A shallow patch of greasy side chains mixed with exposed backbone sets a binder a double problem: it must cover the nonpolar surface without stranding polar groups that were hydrogen-bonded to water. Here such a mix is presented by the helices, strands and loops of the ribosomal processing cysteine protease Prp from a Bacillota bacterium, and the binder is a nanobody. Every structure and outcome below is computed, and none comes from an assay.

The target sequence is: MIEIKVKRDNKGNPVNIEIQGHALFAPHGNDIVCAAVSVLTQTIIFALEDLVGLKLPVKMEEGYLLIAPPAKMGKEQEEKCHLLLETMLLGLEETAKAYPRYILFKD

The starting nanobody is: QVQLQESGGGLVQAGGSLRLSCVASGRIGLANVMVWFRQAPGKERKFVAAILFFFINYAESVKGRFTISRDNAKNTVHLQMNSLKPEDTAVYYCHSYNPLTGEEYWGKGTQVTVSS

Predicted complex (target, then binder):
Amino acid sequence: MIEIKVKRDNKGNPVNIEIQGHALFAPHGNDIVCAAVSVLTQTIIFALEDLVGLKLPVKMEEGYLLIAPPAKMGKEQEEKCHLLLETMLLGLEETAKAYPRYILFKD
Amino acid sequence: QVQLQESGGGLVQAGGSLRLSCVASGRIGLANVMVWFRQAPGKERKFVAAILFFFINYAESVKGRFTISRDNAKNTVHLQMNSLKPEDTAVYYCHSYNPLTGEEYWGKGTQVTVSS
């Protein structure tokens, strides 16, 4: 089971995105879902670094990923960062709808 | 085609440590699962550990003693093996597969021998 937890500020912007799970070499289908989550999350991290110029404080441990935007950003960077993070969450939400036994949004 | 080359095997006393490396000849895709398997003489090949980005899994027999890691910049996967036991003696194989395409690659293996 992959669990996704999103914390948002008063304006509705994501300030913490936690993804955790232990799914590799589990029952059939889990590796495909892990691959989808991996490609989606890494693509957004690359886009923030390479296209927006942001170094995200990404915390990564066994089965755990934390994505948080930097506290200080330029106005244009902030807009792009929020758009990219919402795009990632949209993709994860649609993936969870397709695979409800494999992905759970908490809260 | 991707070729996988293992290294770091050898002879070690029980309680010791070894670090295995697996170098890929080409870039491993974002969707590829990297896996360590092992095969003891006369036994079936058994799962040891797998990694895909932050997703990691271990066989129960190695959990807490072995650590899998991946260096995408070097196209390298490592298996840090601590607190080694004689039952860890096997040929260790590096494996890569893409769950989306079904493509897979195997290394030739590296021997690990743990003496008492």
């Amino acid at each position: 089971m992959i669990e996704i937890k999103v914390k948002r500020d008063n304006k509705g912007n994501p300030v913490n995105i936690e993804i955790q799970g232990h799914a590799l070499f589990a029952p059939h289908g889990n590796d495909i879902v892990c691959a989808a989550v991996s490609v989606l999350t890494q693509t957004i991290i690359f886009a923030l670094e390479d296209l927006v110029g942001l170094k995200l404080p990404v915390k990564m441990e066994e089965g755990y990923l934390l994505i948080a935007p930097p506290a200080k950003m330029g106005k244009e960077q902030e807009e792009k960062c929020h758009l990219l993070l919402e795009t990632m969450l949209l993709g994860l939400e649609e993936t969870a709808k397709a695979y409800p036994r494999y992905i759970l949004f908490k809260d | 085609q991707v070729q996988l080359q293992e290294s770091g095997g050898g002879l070690v006393q029980a309680g010791g440590s070894l670090r295995l490396s697996c170098v890929a000849s080409g870039r491993i895709g974002l969707a590829n699962v990297m896996v360590w398997f092992r095969q003891a003489p006369g036994k079936e090949r058994k799962f040891v550990a797998a990694i895909l980005f932050f997703f990691i899994n271990y066989a129960e027999s190695v959990k807490g003693r072995f650590t899998i890691s991946r260096d995408n910049a070097k196209n390298t996967v490592h298996l840090q093996m601590n607190s080694l036991k004689p039952e860890d003696t096997a040929v260790y194989y590096c494996h890569s597969y893409n769950p989306l395409t079904g493509e897979e690659y195997w290394g030739k293996g590296t021997q690990v021998t743990v003496s008492s």

Numbering runs sequentially along each chain and follows no antibody scheme. The nanobody's CDR1 and CDR3 loops initially face the target's helical surface, while CDR2 spans helix, strands and loops. All mutations are in the binder. Each mutant is compared with the parent sequence, meaning the best design so far.

Leu30Phe in CDR1, with Ile51Arg and Phe55Tyr in CDR2, is predicted to bind worse. Phe55 lay against target Ile2, Leu24, Cys34 and Val37, but tyrosine keeps only Cys34, so its hydroxyl may suit this nonpolar pocket poorly. Arg51 finds no steady partner, and Phe30 trades target Phe46 for Thr43.

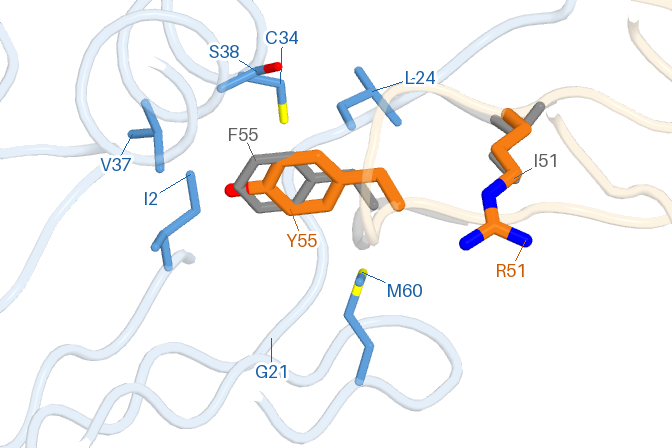
Phe55Tyr and Ile51Arg near target Ile2, Leu24, Cys34 and Val37, with old side chains gray, new ones orange and target residues blue. The close-ups each come from a single predicted structure, whose polar contacts are dashed; some don't hold up in repeat predictions, and the text doesn't count them.

Leu30Phe, Phe54Ile and Leu100Phe together rank higher and become the parent sequence. In CDR2, Ile54 retains the ring's contacts with target Ile19, Met60, Gly63, Tyr64 and Leu65, including a backbone-to-backbone hydrogen bond with Gly63. In CDR3, Phe100 extends from target Ala35 to Ile32 and Ala36, while Phe30 again reaches Thr43. Better nonpolar fit is plausible, though the credit cannot be divided.

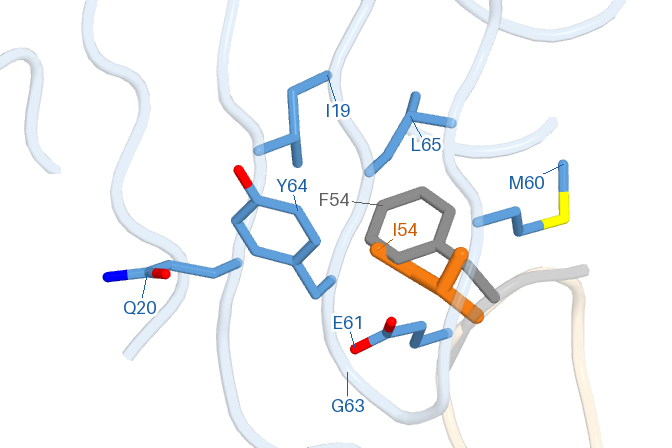
Phe54Ile among target Ile19, Met60, Gly63, Tyr64 and Leu65.

Phe30Leu, Ile54Ser and Asn57Lys make a mutant that is far less likely to bind, by the model. No reliable binding arrangement emerges, so there are no new contacts to read. Leucine at 30 was present at the start, which casts suspicion on the small, polar Ser54 in a hydrophobic site, or on the long, charged Lys57 in CDR2.

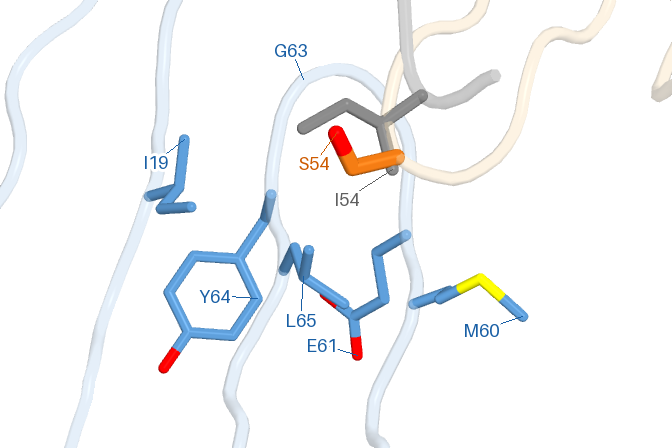
Ile54Ser beside target Ile19, Met60, Tyr64 and Leu65.

Phe30Met and Val33Gly, both in CDR1, combined with Ile54Phe, are computed to be unfavorable. Met30 reaches target Phe46 instead of Thr43, Phe54 touches the same residues as isoleucine, and Gly33 only grazes the target. Some contacts shift elsewhere, including the loss of binder Phe53's packing against target Thr41, but none clearly explains the result.

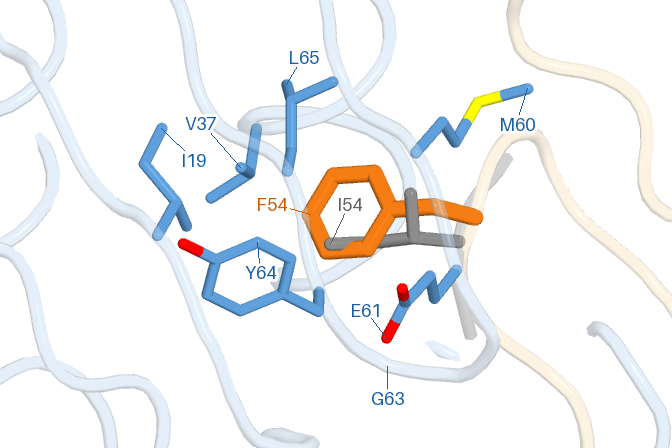
Ile54Phe with target Ile19, Met60, Gly63 and Leu65.

Asn57Gly with Phe100Leu ranks about the same, and the parent sequence stays. Asn57 was only brushing the target's Ala23–Phe25 loop, so glycine has little to lose. Leu100 keeps target Ala35 but gives up Ile32 and Ala36. Unless the mutations offset each other, the ring's extra reach seems to matter little.

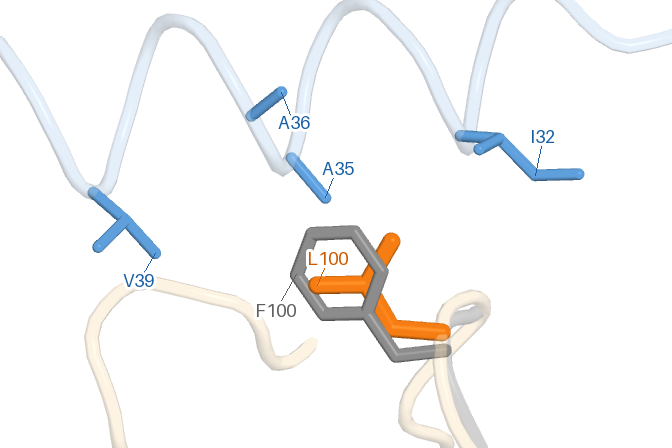
Phe100Leu facing target Ile32, Ala35, Ala36 and Val39.

Phe30Lys and Ala31Ser in CDR1, plus Tyr97Gly in CDR3, are expected to give a much weaker binder. Lys30 keeps the backbone hydrogen bond to target Ser38 but loses Val39 and Thr43, probably because a charged side chain covers this helix face poorly. Gly97 drops the tyrosine's hydrogen bond to the backbone of target Pro27, and Ser31 remains peripheral.

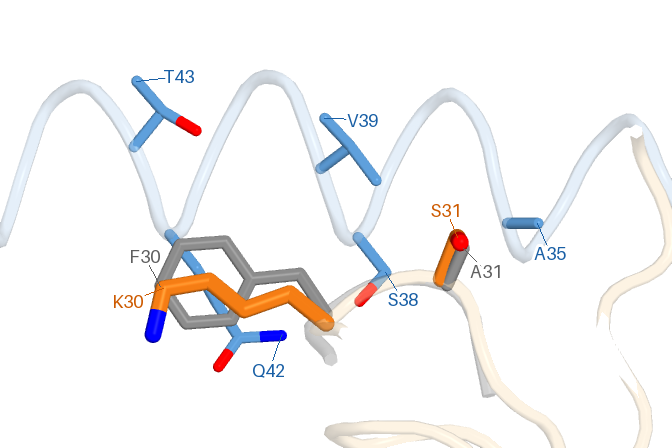
Phe30Lys and Ala31Ser along target Ala35, Ser38, Val39, Gln42 and Thr43.

Phe53Leu, Phe55Leu and Ile56Thr, all in CDR2, rank lower. Leu53 no longer reaches target Leu65, and Leu55 loses Val37 while picking up Gly21 and Leu24. Thr56 adds hydrogen bonds to target Glu62 and the Leu24 backbone, but these apparently do not repay the removal of the aromatic rings.

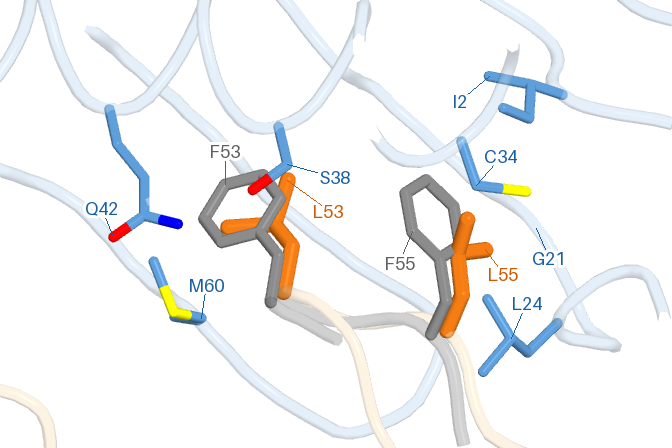
Phe55Leu and Phe53Leu amid target Ile2, Leu24, Cys34, Ser38 and Met60.

Arg27Leu in CDR1, Phe53Tyr in CDR2 and Pro99Ser in CDR3 are predicted to bind worse. Position 27 has no lasting contact either way, and Tyr53 keeps the phenylalanine's neighbors. Pro99 rested on target Asp31, Ile32 and Ala35, which serine merely skims. Losing proline's compact, rigid ring is a reasonable explanation, although the added hydroxyl at 53 could also carry a cost.

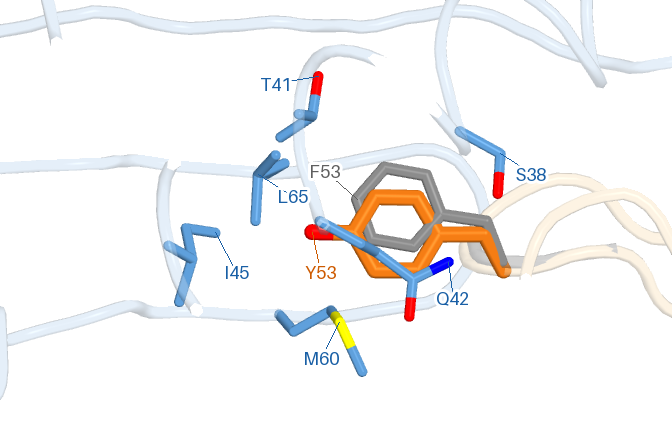
Phe53Tyr against target Ser38, Thr41, Gln42, Met60 and Leu65.

Phe30Leu, Asn57Asp and Tyr97Asn yield a mutant more likely to bind, by the model, and all are carried forward. Where Asn57 hardly touched, Asp57 settles against target Ala23, Leu24 and Phe25 and hydrogen-bonds to the backbone of Leu24 and Phe25. A carboxylate is a good acceptor for backbone NH groups, making this a likely contributor. Leu30 regains target Phe46 in place of Thr43, while Asn97 has no steady contact.

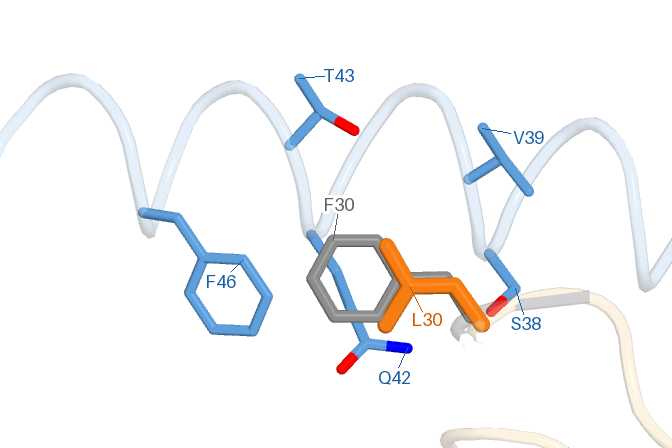
Phe30Leu beside target Ser38, Val39, Gln42, Thr43 and Phe46.

Ile51Leu, Leu52Phe and Ile54Phe in CDR2 are computed to be strongly unfavorable. Leu52 fitted among target Leu24, Cys34, Ala35 and Ser38, whereas the larger ring retains only Cys34 and Ala35. Binder Leu30 also loses its hold on target Ser38 and Val39, as though extra bulk pushes the nanobody off the helix. Leu51 makes no stable contact, and Phe54 keeps isoleucine's partners.

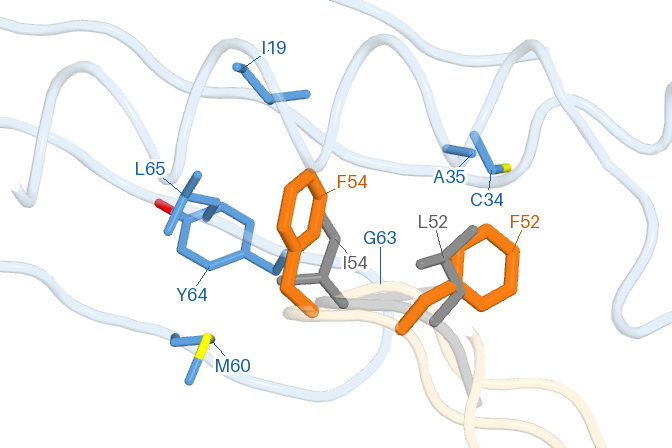
Ile54Phe and Leu52Phe near target Ile19, Cys34, Ala35, Met60 and Leu65.

Ile51Leu, Phe55Val and Ile56Leu rank far lower. The short Val55 gains target His22 but cannot reach Val37, and may leave the pocket underfilled. Leu51 remains marginal. Leu56 keeps target Glu62 and adds Gly63 and a backbone hydrogen bond with Ala23, so the contacts account only partly for a drop this large.

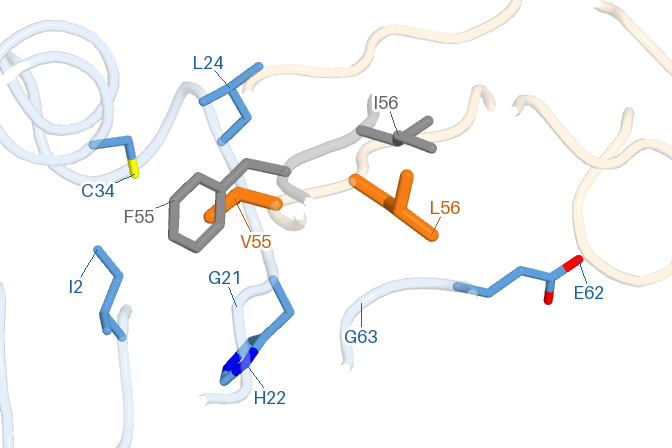
Phe55Val and Ile56Leu with target Ile2, His22, Leu24, Cys34 and Glu62.

Phe55Leu, Asp57Asn and Tyr58Leu in CDR2 are predicted to bind much worse. Leu55 loses target Ile2 and Val37. Asn57 still touches target Leu24 but lacks the aspartate's hydrogen bonds to the loop backbone. Tyr58 had only a glancing contact with target Glu62, so the damage more probably comes from 55 and 57.

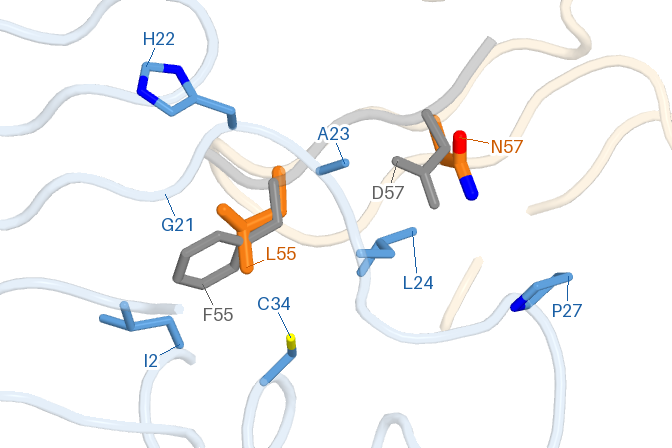
Phe55Leu and Asp57Asn near target Ile2, Ala23, Leu24 and Cys34.

With Ile51Val and Asn97Tyr, the nanobody is expected to be a stronger binder, and this becomes the parent sequence. Unlike asparagine, Tyr97 lays its ring against target Phe25 and hydrogen-bonds to Asp31, serving a nonpolar and a charged neighbor at once. Val51, like isoleucine, only brushes target Leu24. Tyrosine is the more visible explanation, but valine could help shape CDR2.

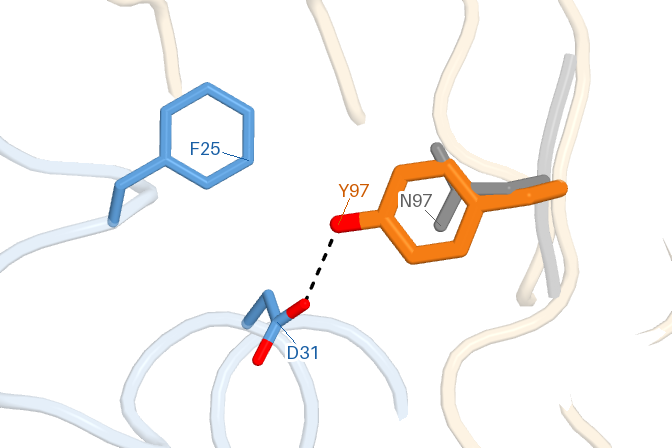
Asn97Tyr next to target Phe25 and Asp31.

Leu52Ala with Ile56Leu is less likely to bind, by the model. Ala52 keeps target Leu24 but falls short of Cys34, Ala35 and Ser38, while Leu56 meets Glu62 as isoleucine did. Taken with the earlier phenylalanine mutant, this suggests that position 52 needs a side chain of intermediate size.

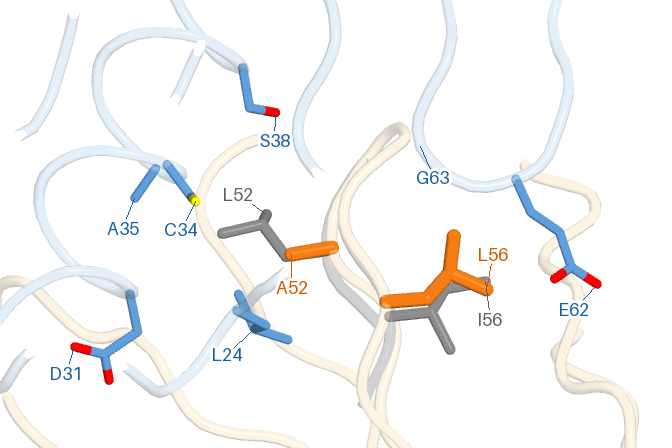
Leu52Ala and Ile56Leu by target Leu24, Cys34, Ala35, Ser38 and Glu62.

Ala31Met and Pro99Lys are computed to be highly unfavorable. Met31 makes firmer contact with target Val39, but Lys99 keeps only Ile32, losing Asp31 and Ala35, and binder Phe100 slips off target Ala36. As with serine, replacing proline seems to loosen CDR3 from the helix, though the bulkier methionine may contribute.

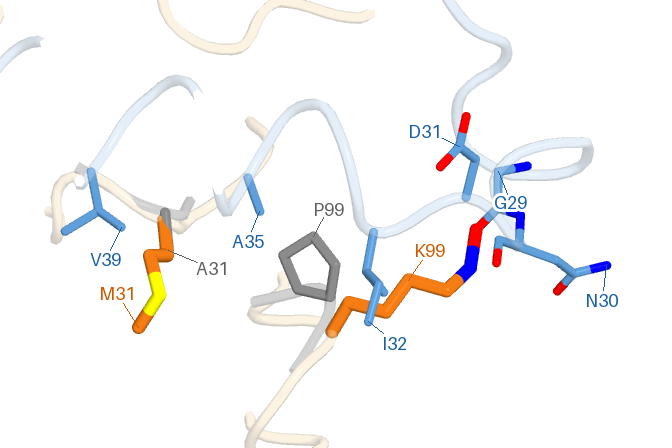
Pro99Lys and Ala31Met facing target Asp31, Ile32, Ala35 and Val39.

Ala31Ser, Ile54Leu and Asp57Ser are expected to make a far weaker binder. Leu54 preserves the backbone bond to target Gly63 but loses Leu65. Ser57 hydrogen-bonds to the target Leu24 backbone, yet gives up the Phe25 bond and the packing along that loop. Either loss could matter, while Ser31 touches as lightly as alanine did.

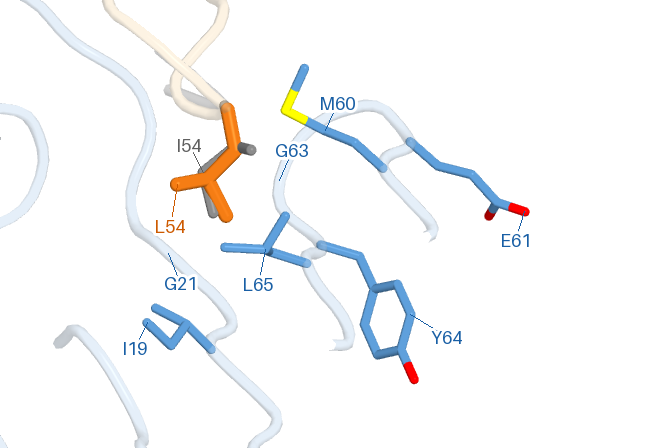
Ile54Leu among target Ile19, Met60, Gly63, Tyr64 and Leu65.

Val51Ile, Ile54Phe and Asp57Gly rank lower. Positions 51 and 54 keep their partners, but Gly57 leaves the target loop altogether, and binder Leu30's backbone hydrogen bond moves from target Ser38 to Gln42. Glycine was tolerated earlier in place of a loosely engaged asparagine; here it removes a well-anchored aspartate, which plausibly costs more.

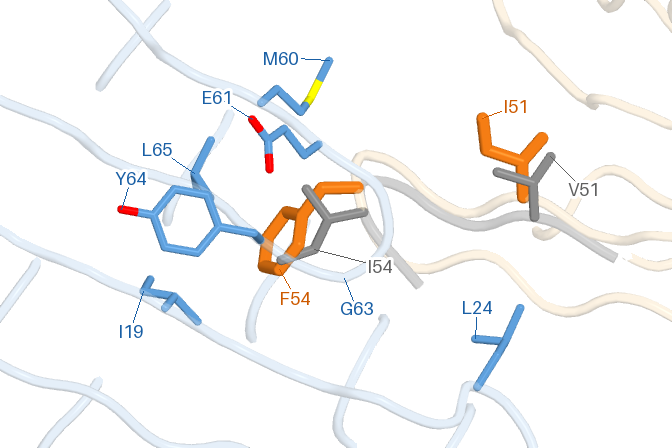
Ile54Phe and Val51Ile near target Ile19, Leu24, Met60 and Leu65.

Leu30Met with Ile56Val is predicted to bind about as well, leaving the parent sequence in place. Met30 retains leucine's contacts and adds target Thr43, and Val56 still rests on Glu62. Binder Tyr58 gains a hydrogen bond to target Glu62 without evident benefit. Both positions seem to accept these conservative nonpolar replacements.

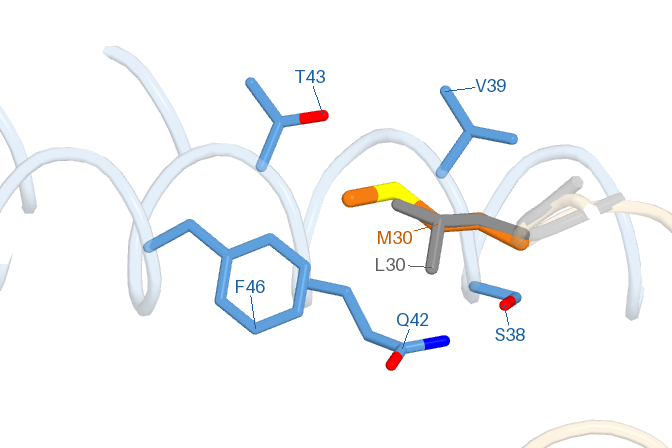
Leu30Met along target Ser38, Val39, Gln42, Thr43 and Phe46.

The best design overall carries Ile51Val, Phe54Ile, Asn57Asp and Leu100Phe relative to the start. It is predicted to bind far better than the starting nanobody, with a confidently modelled interface.

Its sequence is: QVQLQESGGGLVQAGGSLRLSCVASGRIGLANVMVWFRQAPGKERKFVAAVLFIFIDYAESVKGRFTISRDNAKNTVHLQMNSLKPEDTAVYYCHSYNPFTGEEYWGKGTQVTVSS

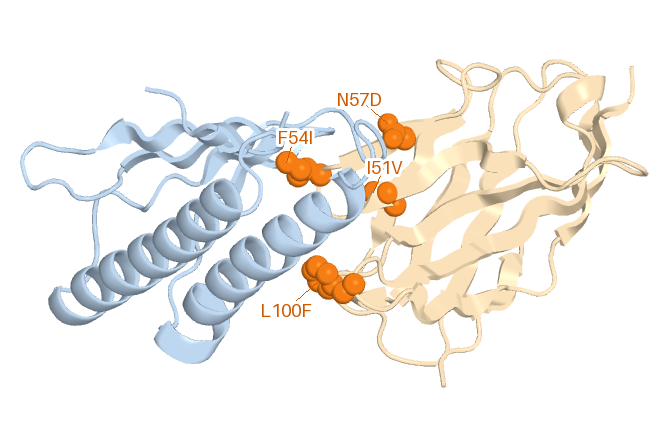
The whole final complex, with the target pale blue, the binder pale orange and side chains that differ from the start as orange spheres.

For this target, the predictions favor a closely fitted hydrophobic CDR2 with polar anchors at its edge, although mutations always came in groups and individual roles are inferred. The core uses leucine at 52 against the target helix, phenylalanine at 53 between Gln42 and Leu65, isoleucine at 54 along the strands, and phenylalanine at 55 reaching Val37. Aspartate at 57 engages the target's Leu24–Phe25 backbone, and tyrosine at 97 bridges target Phe25 and Asp31. Along the helix, the predictions favor a nonpolar residue such as leucine or methionine at 30 and proline at 99, with phenylalanine or leucine acceptable at 100. They argue against lysine at 30 or 99, serine at 54, much larger or smaller residues at 52, replacing the rings at 53 and 55, and giving up the carboxylate at 57.